Side-chain swaps in a minibinder against a bacterial Rieske domain-containing protein

The target is a bacterial Rieske domain-containing protein.

Target sequence: MKITTLPLDSFNSLAVGARRYFLLQNGDKPVIAPSECPHRGGPLNLGRRKACGAKLVCPWHDNAYPTQSIERGALPAIRRCAEISIVTGNEDIRVWTELLPINQGQGACEDAA

Starting binder sequence: NNRRNRRMARAFLRLLLRRMAEGASPILTVSRGFFPYFRRAAEETLRSGRASPLERVVIRRIIRHRPKSAIVVLEFKAQ

Backbone model:
């Protein structure tokens, strides 16, 4: 088994084998959530937020998902200070920062909606 | 699979207990579906009789927790 420990500001994307994940910040609660939209595997990590962050909208077909639904697939994680740790088997692990266009998803969370 | 999840949960518990012993205040974040494996690891550790007093406090909190949402968040404070 592997322990992978990463600074929270060093990545926004993670792959464990063939499964892709992204860092979903919900207040002070970082969650490593699956990136693959339940509909057809679209990139949830590129989606915009609505309803004060309670929903995430997949950009492929504009399906909205409650964050609670996405969190069901979250990887187990331990946060300590500004670091997050995961434990995996022997799968290949890739970590990167997805470069987002200015008008995608970023800052799309609306308060009190 | 179950065997993999049990191994992961034991490793996560050991990591959590090490962070506590080092004086850290870690935050555990696990899905509701994974939490039973973590609880099982905590119960096994308690039954072993080898847990320190600090470890027993952490372990009992894990065993007593009742998940209410899709994600379980447990914050542990250093003593």
């Amino acid at each position: 088994m592997k322990i992978t420990t990463l600074p929270l500001d060093s990545f926004n994307s993670l792959a464990v084998g063939a499964r892709r994940y992204f860092l979903l910040q919900n207040g002070d609660k970082p969650v490593i959530a699956p990136s693959e939209c339940p509909h057809r595997g679209g990139p949830l990590n590129l989606g915009r937020r609505k309803a004060c962050g309670a929903k995430l909208v997949c950009p492929w077909h504009d399906n909205a998902y409650p964050t609670q639904s996405i969190e069901r697939g979250a990887l187990p994680a331990i946060r300590r200070c500004a670091e997050i740790s995961i434990v995996t088997g022997n799968e290949d692990i890739r970590v990167w920062t997805e470069l987002l266009p200015i008008n995608q998803g970023q800052g799309a969370c609306e308060d009190a909606a | 699979n179950n065997r993999r999840n049990r191994r992961m949960a034991r490793a996560f518990l050991r990591l959590l207990l090490r962070r506590m012993a080092e004086g850290a205040s870690p935050i555990l974040t696990v899905s509701r579906g994974f939490f039973p494996y973590f609880r099982r690891a905590a119960e096994e550790t308690l039954r072993s009789g080898r847990a320190s007093p600090l470890e027993r406090v952490v372990i009992r909190r894990i065993i007593r927790h009742r998940p209410k949402s899709a994600i379980v968040v447990l914050e542990f404070k250093a003593q």

All structures and binding effects described here are computed, not measured.

The first candidate makes the swap P26V in the starting binder, which serves as the reference, meaning the best design so far. Binder P26 lies in a loop and only grazes target I78 and R79. The swap is predicted to yield a much looser binder. No reliable bound arrangement emerges, and such light contacts hardly explain the loss. Proline may help position neighbouring binder I27, whose backbone hydrogen-bonds to that of target R79.

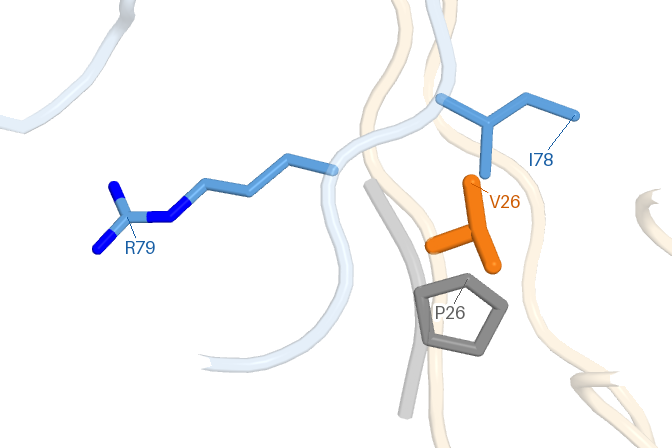
P26V is laid onto the reference pose beside target I78 and R79, with the old side chain gray, the new one orange and target residues blue. Dashes in these pictures mark polar contacts in a single prediction; some don't hold up in repeat predictions, and the text doesn't count them.

F34L changes a residue in the binder's second helix that rests on target P76. Predicted affinity declines steeply from the reference. The binder's placement becomes uncertain, but one plausible reason is that leucine lacks the flat aromatic face that stacks well against a proline ring.

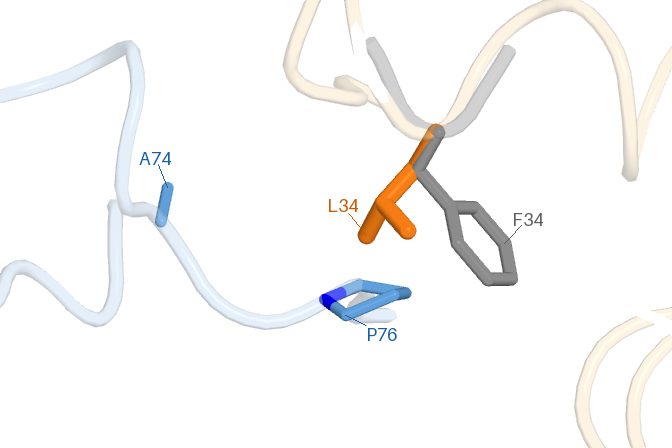
F34L is overlaid on the reference pose near target A74 and P76.

L28F enlarges a residue in the binder's first strand that brushes target A77 and I78. Modelled binding is greatly diminished, and no dependable complex forms. A lightly touching residue need not have spare room around it, and the rigid ring may crowd the interface or the binder's own core.

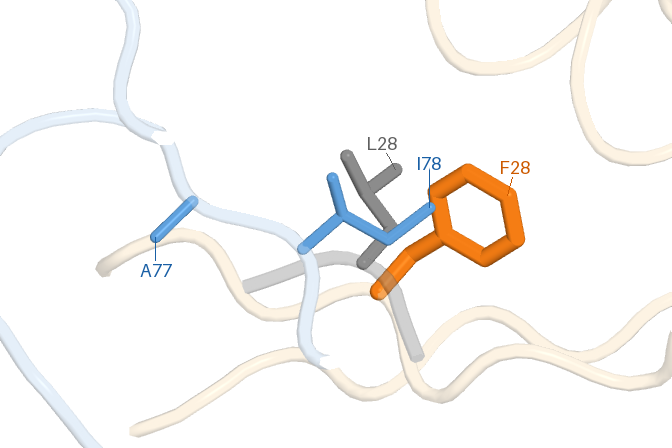
L28F is shown with target A77 and I78.

Binder A11, in the first helix, makes faint contact with target M1 and V87. The swap A11R makes predicted binding far weaker. The new contacts cannot be established, though a long, charged arginine probably fits poorly where a methyl group faces nonpolar side chains.

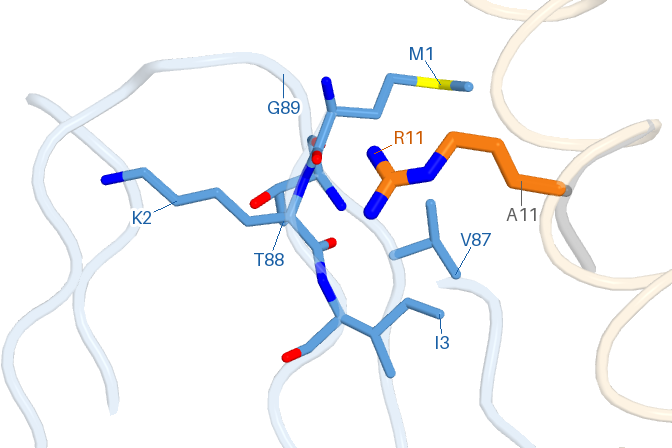
A11R is superimposed on the reference pose near target M1, I3 and V87.

L15Y, a turn further along that helix, replaces a leucine lying against target I78. The variant's modelled grip loosens sharply, leaving no well-defined bound position. Tyrosine's broad ring and polar hydroxyl may suit this spot less well than a compact aliphatic group.

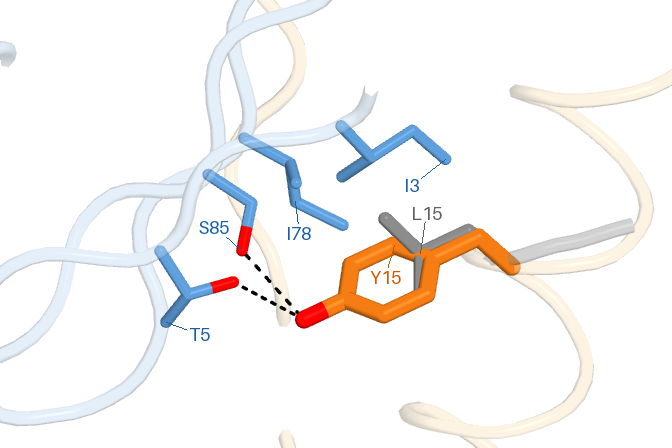
L15Y appears with target I3, T5, I78 and S85.

L15M gives that same binder leucine, facing target I78, a flexible nonpolar replacement. The predicted outcome is a large loss of affinity, again without a trustworthy complex. Together with the tyrosine result, this suggests that leucine's branched shape matters as well as its hydrophobicity.

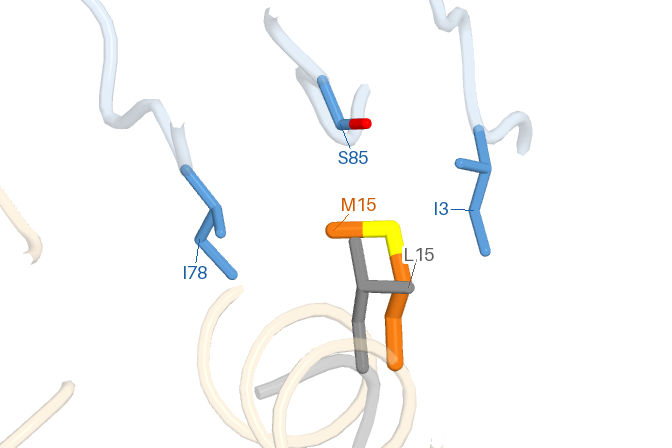
L15M is laid onto the reference pose beside target I3, I78 and S85.

M8V shortens a residue in the binder's first helix that contacts target M1 and P76. It is expected to yield a far looser binder, and its docking is unresolved. Valine may not reach far enough, and its branching next to the backbone tends to be unfavorable in a helix.

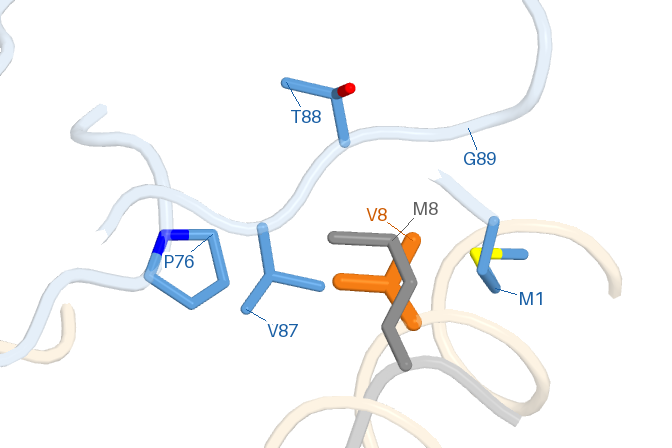
M8V is shown among target M1, P76, V87 and T88.

R19G removes a side chain in the binder's first helix that leans on target R80, although both are positively charged. Computed affinity falls far below the reference. Glycine scarcely reaches target R80. Elsewhere, binder L28 settles against target I78, binder A70 leaves target Q68, and binder R4 approaches the target's own, like-charged R19. Lost packing and a more flexible helix probably outweigh any relief from repulsion at target R80.

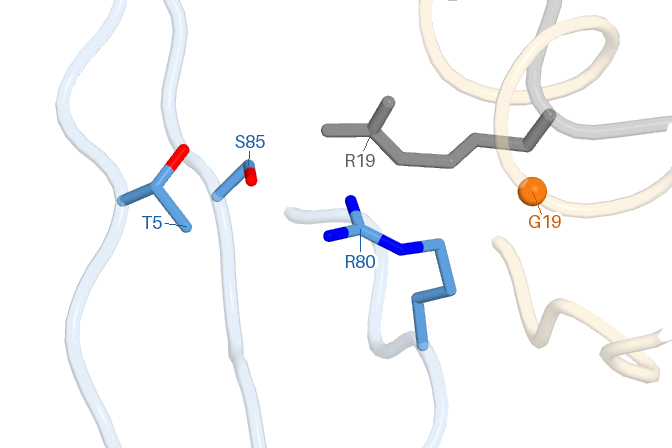
R19G is shown with target T5, R80 and S85.

R7N alters a binder arginine in the first helix that lies along target M1. Predicted binding is severely diminished, with no clear placement on the target. Arginine's long hydrocarbon stem can serve as a packing surface, which the short, polar asparagine likely cannot replace.

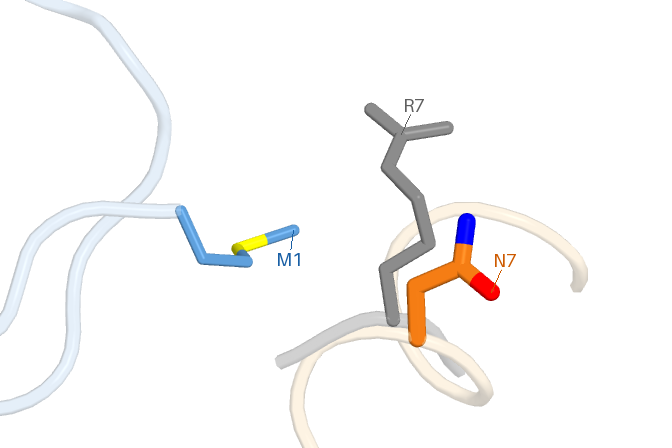
R7N appears beside target M1.

R4E reverses the charge of a residue early in the binder's first helix that forms a salt bridge with target E91. The swap makes modelled binding much weaker. The bridge disappears, and the glutamate merely skims target G89. Losing the attraction to an acidic partner is the likely cause.

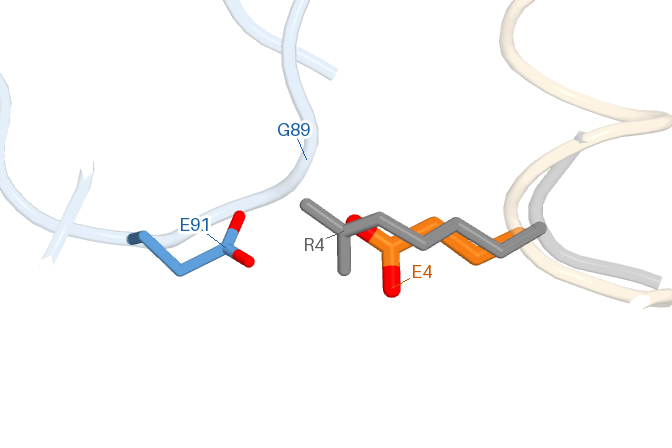
R4E is shown with target G89 and E91.

S31N changes a serine in the binder's first strand that lightly meets target E71, R72 and A74. The predicted grip loosens greatly. No convincing complex results, and the original contacts offer little explanation, although space may be too limited for the larger amide.

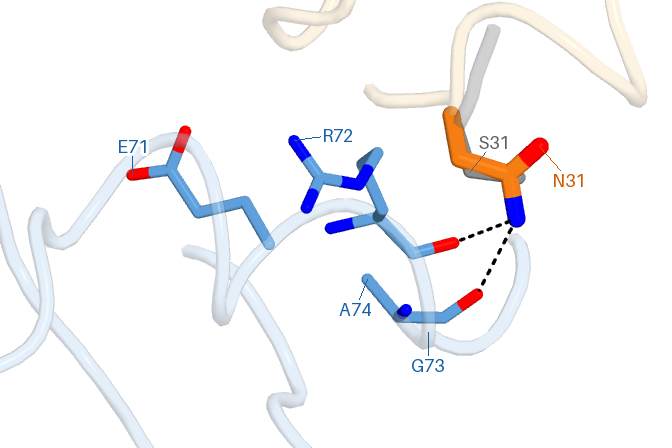
S31N is shown alongside target E71, R72, G73 and A74.

F12K replaces a ring in the binder's first helix that covers target P76, A77, I78 and V87. The predicted outcome is a large drop in affinity. Where lysine would sit is uncertain, but burying its charge against this nonpolar patch would presumably be costly. The starting binder is still the reference.

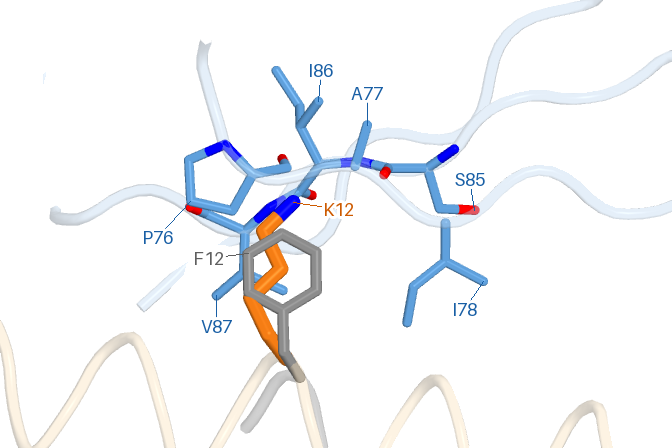
F12K is overlaid on the reference pose at target P76, A77, I78 and V87.

T29Y changes a residue in the binder's first strand whose backbone hydrogen-bonds to that of target A77. The swap is predicted to yield a tighter binder. Tyrosine keeps the bond and adds packing against target K29, P30 and R79. Binder E22 also gains a salt bridge with target R80, while binder R4 nears like-charged target R19 and binder V30 loses its contact with target P76. Extra nonpolar contact beside the paired strands plausibly explains the gain. This candidate becomes the reference.

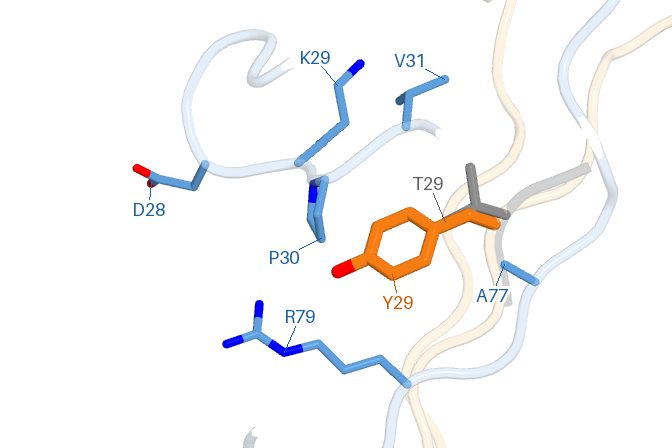
T29Y is shown with target K29, P30, A77 and R79.

With T29Y carried forward, F12L puts a smaller nonpolar residue at the binder helix position covering target P76, A77, I78 and V87. Predicted affinity improves over the reference. Leucine gives up target A77 but holds the others, and binder V30 returns to target P76. Unlike lysine, leucine keeps the patch hydrophobic, and its size may let neighbours settle closer. The reference now carries both T29Y and F12L.

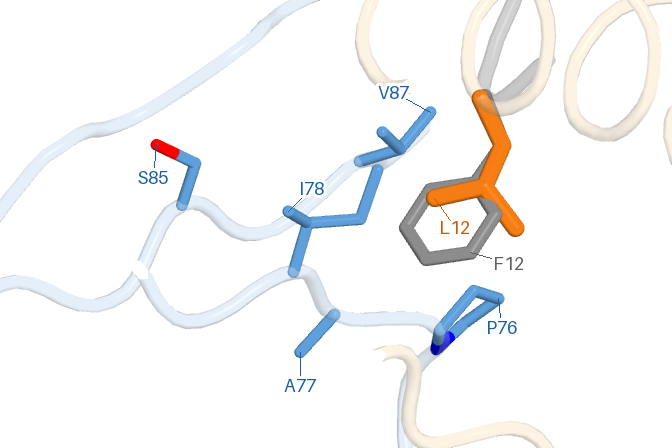
F12L appears with target P76, A77, I78 and V87.

Y29I replaces the binder's strand tyrosine, which touches target K29, P30 and R79 and bonds through its backbone to target A77. Modelled binding is essentially preserved. Isoleucine retains only the backbone bond and the packing on target P30, suggesting that covering this proline matters more than having an aromatic ring. The reference keeps tyrosine.

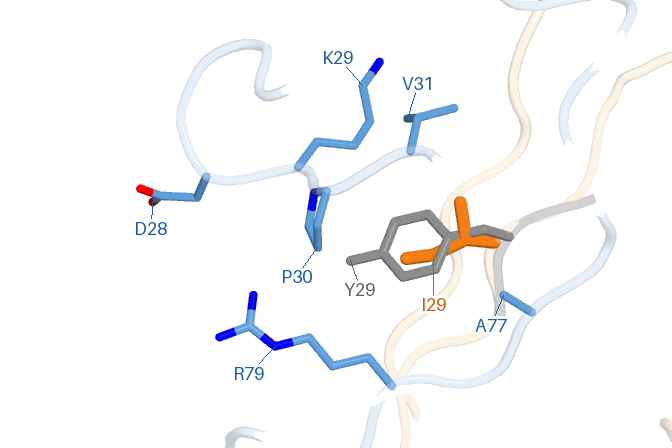
Y29I is shown with target K29, P30, A77 and R79.

M8L changes a methionine in the binder's first helix that, in the current reference, contacts target M1, P76, V87 and T88. The swap makes little difference to predicted binding. Leucine loses target T88 and keeps the rest. It seems to offer the reach and helix compatibility that valine lacks, although M8V is a swap in the starting binder, so the comparison is imperfect. The reference keeps methionine.

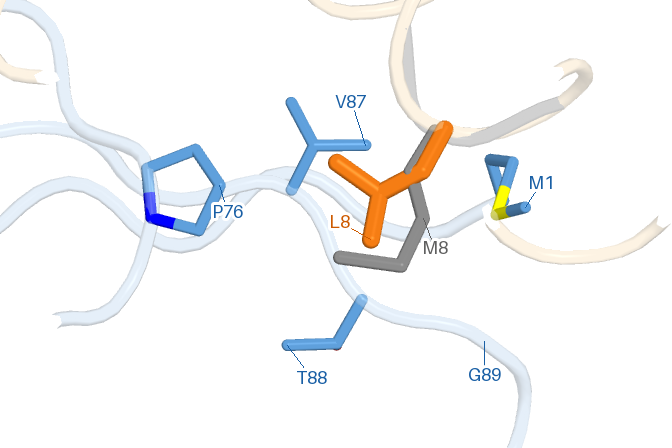
M8L is shown among target M1, P76, V87 and T88.

The best design overall is the starting binder with T29Y and F12L, and it is predicted to bind far more strongly than the start.

Final binder sequence: NNRRNRRMARALLRLLLRRMAEGASPILYVSRGFFPYFRRAAEETLRSGRASPLERVVIRRIIRHRPKSAIVVLEFKAQ

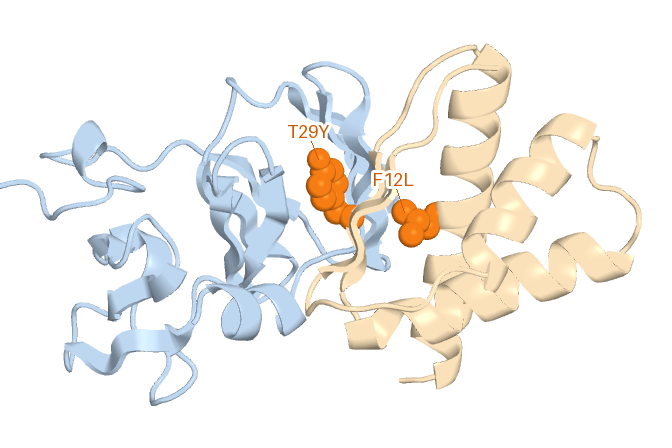
The final complex shows the target in pale blue and the binder in pale orange, with the side chains changed by F12L and T29Y as orange spheres.

The predictions favor a binder that covers the target's nonpolar M1, P76, I78 and V87 with closely fitted side chains. On the binder's first helix, that means methionine or leucine at position 8, alanine at 11, and leucine at 12 and 15. Phenylalanine is preferred at binder position 34, against target P76.

They also favor keeping the backbone pairing of binder positions 27 and 29 with target R79 and A77. Binder position 29 does best with tyrosine or isoleucine reaching target P30, with binder P26, L28 and S31 retained around it. Arginine is preferred at binder position 4, for its salt bridge to target E91, and at 7 and 19, probably for packing on target M1 and R80.

The modelled results argue against placing charge on the hydrophobic patch, facing target E91 with an acid, or trimming long helix side chains to short ones. They also discourage enlarging lightly touching residues such as binder A11, L28 and S31, or assuming that one hydrophobic side chain can always stand in for another.